User: The target is cysteine methyltransferase from Rothia.

Target sequence: MDDVRVERVLRAVECIPDGSVATYGDIGNVTGESARVIGRVLALWGSTVPWWRVCNSKGEIPGHSAEALELWLADKLPIKAHGSLKLVECRVNVAALKDQVATVLDALESN

Starting minibinder: NKIKKLMAIQKEKAKIYNDLKDKLREILKNKNAKEARKAFEELKKEYAKIIKEPKLKRHAEKVLKRFEKILEIKLAQ

Here is the predicted structure of the unmutated complex.
């Protein structure tokens, strides 16, 4: 995996504001990376960023549901009775995230 | 180069997160809430002494703050 692509995905996830979440598709929109690449980056490097703020379209993080729930509760994120996120209530503004991430990535390229 | 230095920092961040997660899990095995809180305070002090790199220190502080919230939620159950 190209380290620049890894860093791009990690910076996008780091930029998700407190109280907001993004889908894998949202991160794909922001970074230009496929959901497959994003999933692999988070599997390898997720512990370096707020990984629990990235979920599937159902508001779930399969394979990590117990740990994600703890982090969602600590962040006071809106949760359905069955333990998935209420995406309508906390989904990030993707256009705003894209602009913020572009600024961060430009700073990395300039030194 | 710059990207190599960034990736080395990411490796250290992952180690810190995973170590703190493991230690939080051990602390949560304590059935006495007062002892669990005391152990977590000792953990915070230990990490404050050993991490010098500012980016890693900020990372550890964020992780500890979040894990303290998890501790309190679990102790209230």
């Amino acid at each position: 995996m190209d380290d620049v692509r890894v860093e791009r995905v990690l910076r996008a996830v780091e930029c998700i504001p407190d109280g907001s979440v993004a889908t894998y598709g949202d991160i794909g929109n922001v970074t230009g990376e496929s959901a497959r690449v994003i999933g692999r980056v988070l599997a390898l490097w997720g512990s370096t960023v707020p990984w629990w703020r990235v979920c599937n379209s159902k508001g779930e993080i399969p394979g990590h549901s117990a740990e994600a729930l703890e982090l969602w509760l600590a962040d006071k994120l809106p949760i359905k009775a069955h333990g998935s996120l209420k995406l309508v209530e906390c989904r990030v503004n993707v256009a705003a995230l894209k602009d913020q991430v572009a600024t961060v990535l430009d700073a990395l390229e300039s030194n | 180069n710059k990207i190599k230095k960034l990736m080395a920092i990411q490796k250290e961040k992952a180690k810190i997160y995973n170590d703190l997660k493991d230690k939080l899990r051990e602390i949560l095995k304590n059935k006495n809430a007062k002892e669990a809180r005391k152990a977590f305070e000792e953990l915070k002090k230990e990490y404050a002494k050993i991490i010098k790199e500012p980016k890693l220190k900020r990372h550890a502080e964020k992780v500890l703050k979040r894990f303290e919230k998890i501790l309190e939620i679990k102790l209230a159950q």

All structures and binding outcomes here are computed predictions, not measurements.

The first candidate is R58E/I70V, in binder helix 3. R58 has no stable contact with the target, while I70 rests against target E70 and L71. Would the pair hurt the binder's grip?

Expert: No, it is predicted to improve it, and R58E/I70V becomes the working design. E58 also has no lasting partner, V70 touches only target E70, and binder K74 stops packing against that glutamate. These contacts don't explain the gain, and neither change can be credited alone.

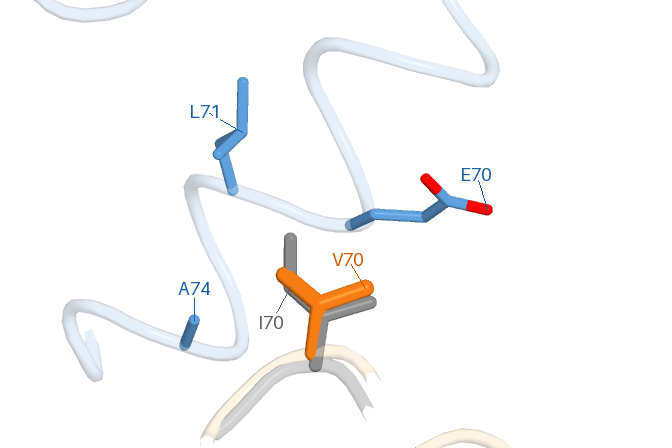
I70V near target E70, L71 and A74, with the old side chain gray, the new one orange and target residues blue. Dashes in these pictures mark polar contacts in a single prediction; some don't hold up in repeat predictions, and the text doesn't count them.

User: K13, in binder helix 1, lies against target T48. Which binds more tightly, K13S or the working design?

Expert: The working design, by a wide predicted margin. Serine still touches T48, so the contacts leave this unexplained, though lysine's length or charge may matter.

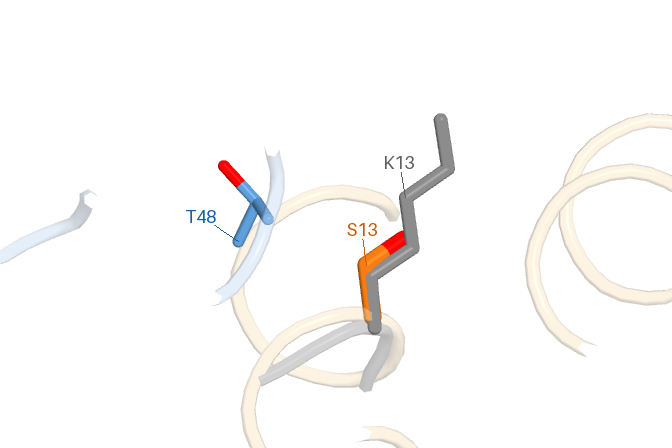
K13S beside target T48.

User: Q10, in binder helix 1, touches target L10, W45 and T48 and hydrogen-bonds to T48. Is binding gained or reduced with Q10R?

Expert: Gained, in the prediction, so Q10R is kept. Arginine retains the packing and forms salt bridges with target E7 and E14. Pairing with two acids probably outweighs its closeness to the target's positive R11. Elsewhere, binder R25 loses its salt bridge to target E70, and binder H59 eases off T48.

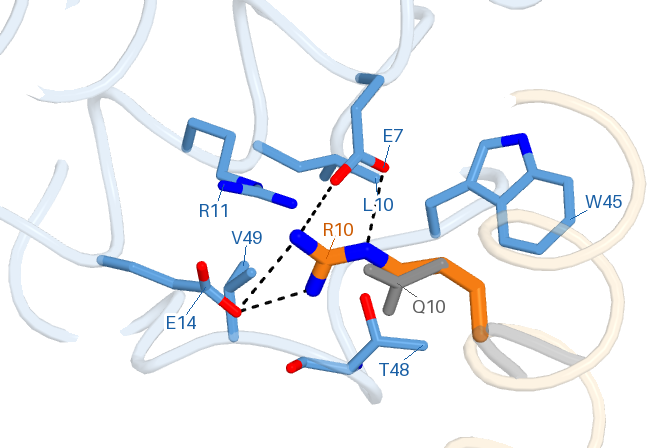
Q10R among target E7, L10, R11, E14, W45 and T48.

User: Binder R10 now bridges target E7 and E14, and K74 in helix 3 pairs with target E70. Would R10W/K74F hurt the grip?

Expert: No, predicted binding holds steady, and the working design stays. W10 spreads over target D3, V6, E7, L10 and W45 and hydrogen-bonds to E7, while F74 finds no stable partner. The broad ring may make up for the lost salt bridges, but the two changes can't be separated.

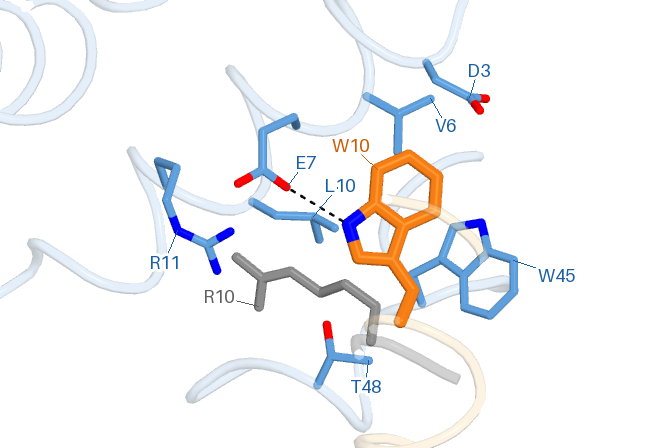
R10W with target D3, V6, E7, L10 and W45.

User: R10F puts a phenyl ring in place of that same bridging arginine. Which binds more tightly, this candidate or the working design?

Expert: The working design is predicted to bind far more tightly. F10 sits against target L10, R11 and T48, without the E7, E14 and W45 contacts. Unlike arginine or tryptophan, its side chain cannot donate a hydrogen bond to E7, which may be part of the cost.

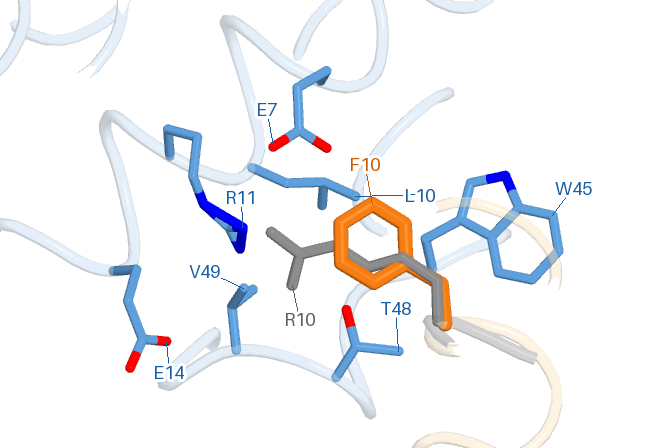
R10F with target E7, L10, R11, E14 and T48.

User: Y17, in binder helix 1, leans on target S47 and hydrogen-bonds to W51 and E67. Is binding gained or reduced with Y17K?

Expert: Predicted binding is sharply reduced, so Y17 stays. Lysine only grazes those three residues. Although its charge complements E67, a flexible chain probably fills this site less well than an aromatic ring.

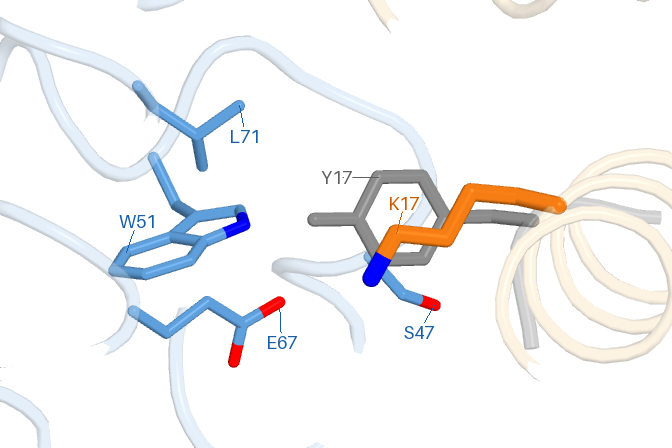
Y17K near target S47, W51 and E67.

User: Binder K13 touches target T48, and Y17 reaches target S47, W51 and E67. Would K13N/Y17W loosen the binder's hold?

Expert: Yes, it is expected to weaken binding greatly, and the pair is dropped. The binder can't be placed on the target with confidence, so there are no new contacts to read, and this candidate alone can't say which change is responsible.

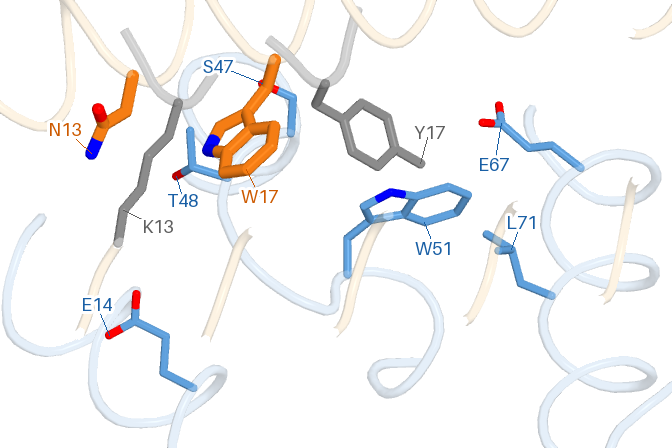
K13N/Y17W with target S47, T48, W51 and E67.

User: R10T shortens the binder side chain that reaches target E7, E14, L10, W45 and T48. How does it compare with the working design?

Expert: The working design has much stronger predicted binding. T10 hydrogen-bonds to E7 and touches W45 and T48, but misses L10 and E14. A hydrogen bond to E7 is apparently not enough without a larger side chain's reach.

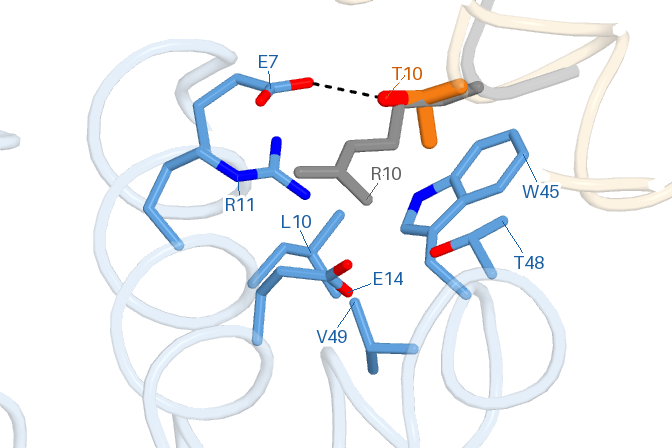
R10T with target E7, L10, E14, W45 and T48.

User: R25, in binder helix 1, now only brushes target E67. Is binding gained or reduced with R25H?

Expert: Neither; it is about the same in the prediction, and R25 stays. Histidine makes no lasting contact, suggesting that this position contributes little to the present interface.

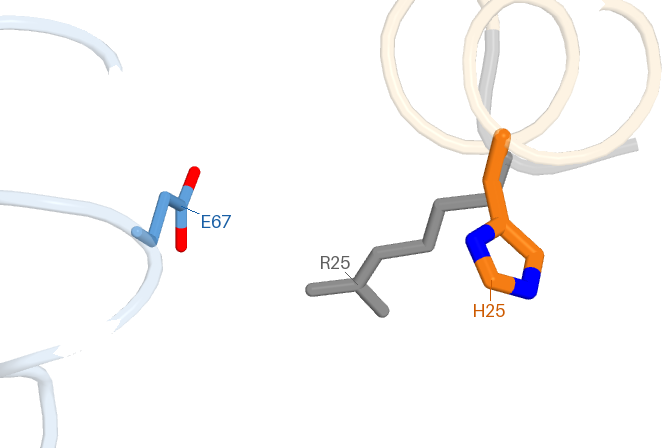
R25H near target E67.

User: H59, in binder helix 3, makes only glancing contact with target S47 and T48. Would H59L hurt the grip?

Expert: Yes, modelled binding weakens, so H59 stays. Leucine has no steady hold on the target, and although binder R25 regains its salt bridge to target E70, that doesn't make up the difference. Histidine's shape or polarity may matter more than its light contact suggests.

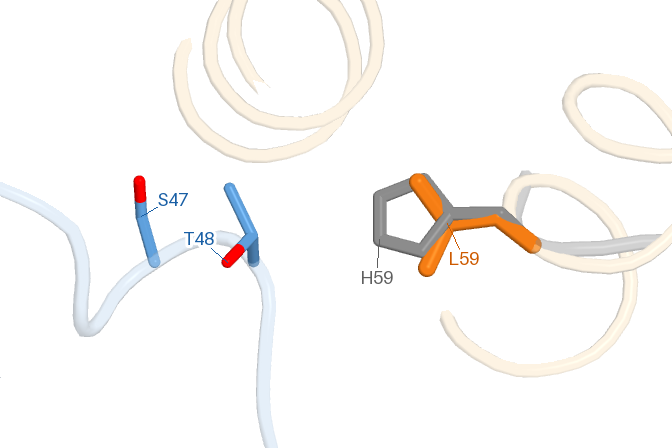
H59L beside target S47 and T48.

User: R66, in binder helix 3, lies against target W52 and L71, forms a salt bridge with D75 and sits near R53. Which binds more tightly, R66I or the working design?

Expert: R66I is predicted to, and it joins the working design. Isoleucine nestles against target W52, L71, A74 and D75, and binder H59 settles back onto target T48. A nonpolar side chain probably suits this largely hydrophobic patch, and removing the repulsion from R53 may help repay the lost salt bridge.

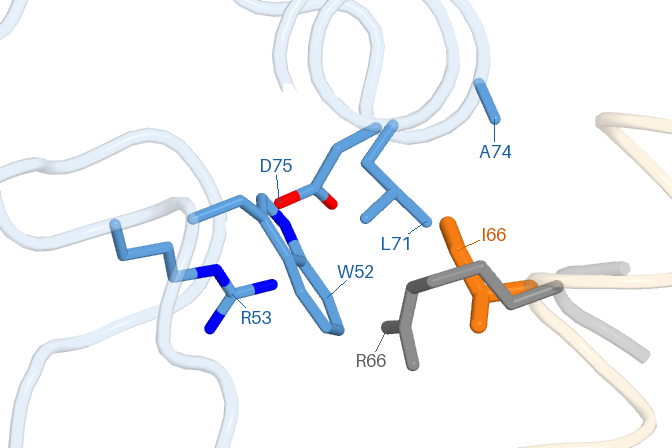
R66I among target W52, R53, L71, A74 and D75.

User: Binder R10 bridges target E7 and E14 and now also hydrogen-bonds to T48, while binder Y17 bonds to target W51 and E67. Is binding gained or reduced with R10V/Y17F?

Expert: Heavily reduced, by the prediction, so neither change is kept. No reliable bound arrangement emerges. Both changes remove hydrogen-bonding groups, a plausible cause, but their shares of the loss are unknown.

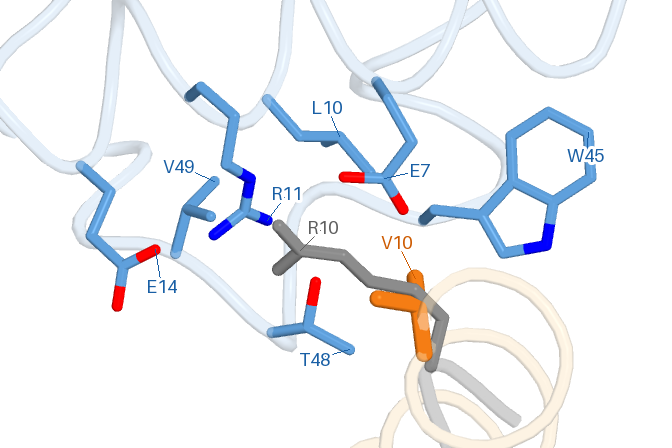
R10V with target E7, E14, W45 and T48.

User: E58, in binder helix 3, has no regular partner on the target. Would E58H weaken the hold?

Expert: No, computed binding stays level, and E58 remains. Histidine doesn't engage the target either, which probably explains the tolerance. Binder K2 loses its packing against target N111 at no evident cost.

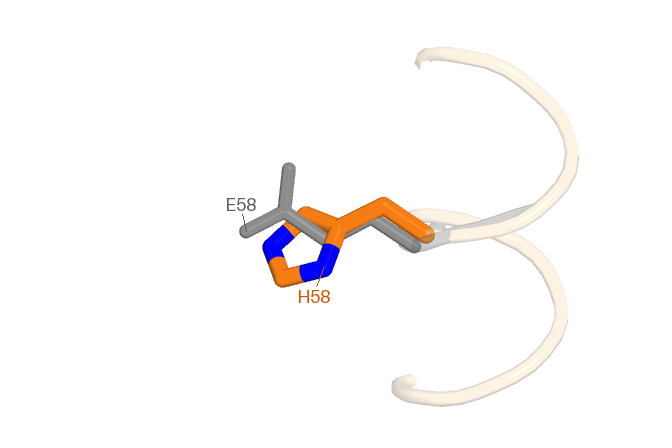
E58H, with no target residue close enough to be drawn.

User: Binder H59 now rests on target T48. Between H59N and the working design, which binds more tightly?

Expert: The working design, and the predicted gap is large. The candidate's placement is too uncertain to give contacts. Since leucine also does worse here, neither hydrophobicity nor polarity alone seems to replace histidine's ring.

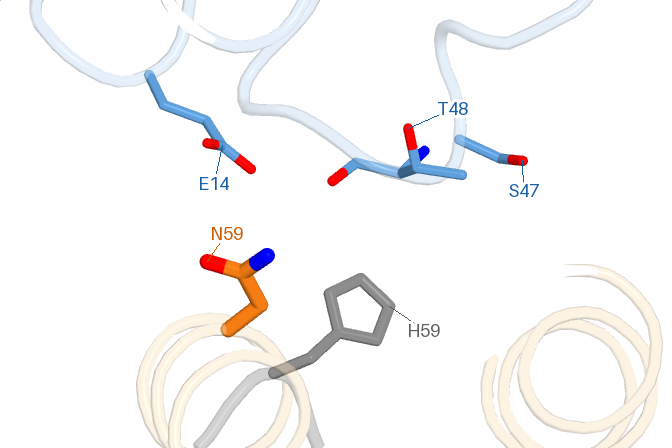
H59N laid onto the working design's pose, near target E14, S47 and T48.

User: I3, early in binder helix 1, contacts target D3, V4 and E7. Is binding gained or reduced with I3A?

Expert: Neither; predicted binding is essentially unchanged, and I3 stays. Alanine just skims D3 and V4, while binder M7 picks up target V6. The isoleucine's packing seems dispensable, or is offset by that new contact.

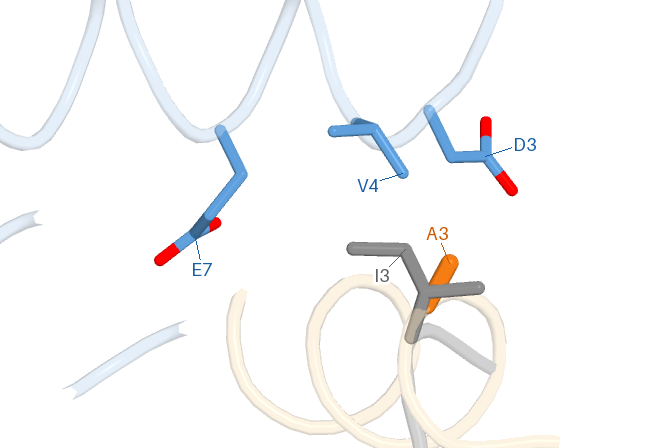
I3A near target D3, V4 and E7.

User: Binder M7, one helical turn along, touches target D3 and W45. Would M7V hurt the grip?

Expert: No, binding is expected to hold steady, and the working design keeps M7. Valine retains D3 but loses W45, so methionine's reach to that ring appears unnecessary.

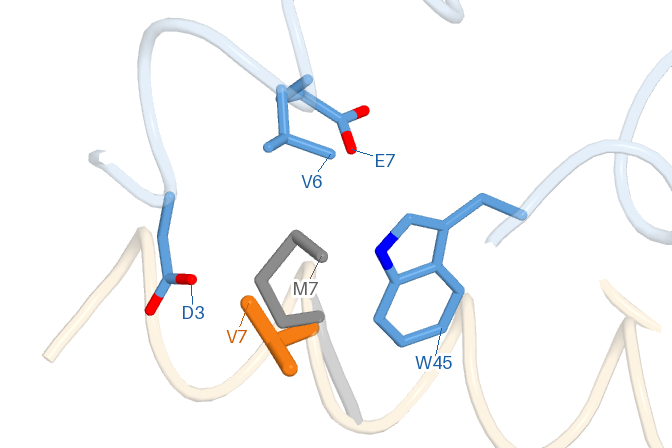
M7V with target D3, V6, E7 and W45.

User: Y17W on its own replaces the binder tyrosine that touches target S47 and bonds to W51 and E67. Which binds more tightly, this candidate or the working design?

Expert: Neither; the predictions look equivalent, and Y17 stays. Tryptophan lies against target S47, W51, W52 and L71, apparently trading hydrogen bonds for wider packing. That points toward K13N in the earlier K13N/Y17W loss, although the binder has since acquired R66I.

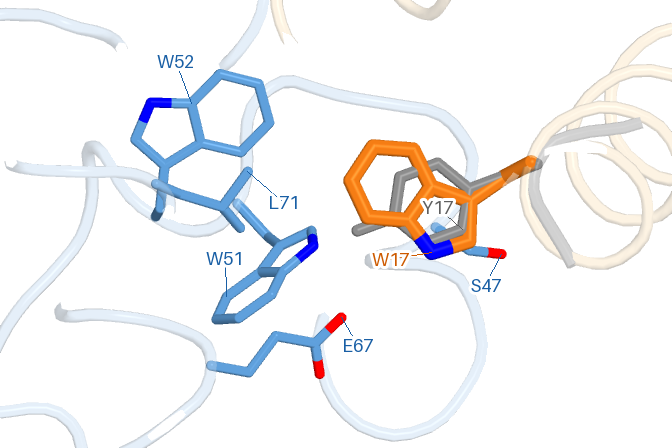
Y17W among target S47, W51, W52, E67 and L71.

User: Binder R10 combines packing with salt bridges to target E7 and E14 and hydrogen bonds to T48's side chain and backbone. Is binding gained or reduced with R10M?

Expert: Reduced, according to the prediction, so R10 stays. Methionine preserves the packing against target L10, W45 and T48 but none of the polar bonds, suggesting that this packing supplies only part of arginine's contribution.

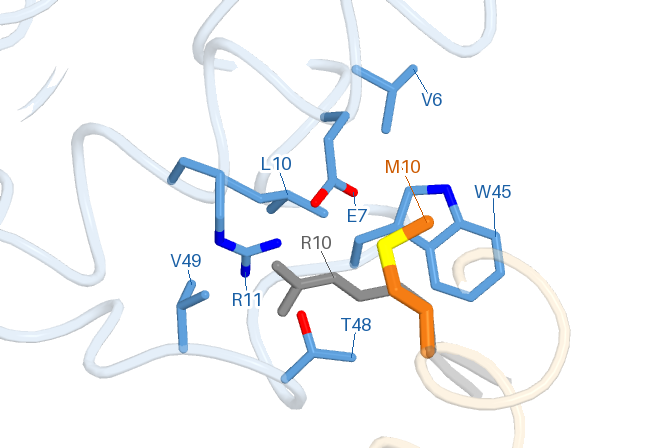
R10M with target E7, L10, W45 and T48.

User: Which design is best overall?

Expert: The one carrying Q10R/R58E/R66I/I70V. It is predicted to bind far better than the starting design, and its interface is modelled with confidence.

Final sequence: NKIKKLMAIRKEKAKIYNDLKDKLREILKNKNAKEARKAFEELKKEYAKIIKEPKLKEHAEKVLKIFEKVLEIKLAQ

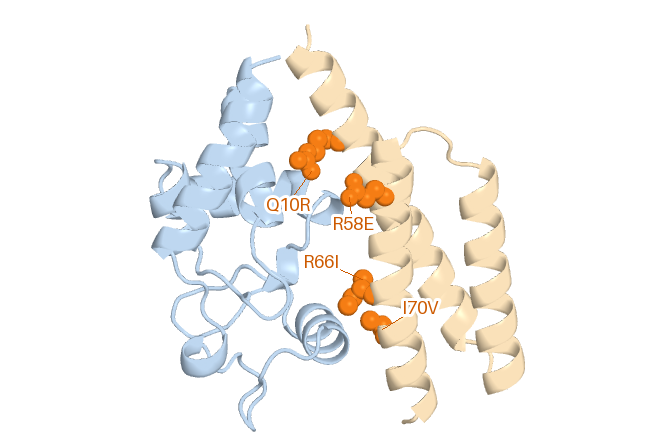
The final complex, with the target pale blue, the binder pale orange and the side chains that differ from the start as orange spheres.

User: What does this target want from a binder?

Expert: The predictions favor a large side chain at binder position 10 that both packs and donates hydrogen bonds. Arginine does so with target E7, E14 and T48, and tryptophan holds level when paired with K74F. Phenylalanine, threonine and methionine all lose ground.

At binder position 17 they favor tyrosine or tryptophan over lysine, against target S47 and W51. At position 66 they prefer hydrophobic isoleucine to arginine, on target W52, L71 and A74 and near the positive R53.

They also favor keeping binder K13 and H59 beside target T48, despite their modest contacts, and avoiding serine or probably asparagine at 13 and leucine or asparagine at 59. Binder positions 3, 7, 25 and 58 tolerate the changes tried, so the predicted interface depends mainly on positions 10, 13, 17, 59 and 66.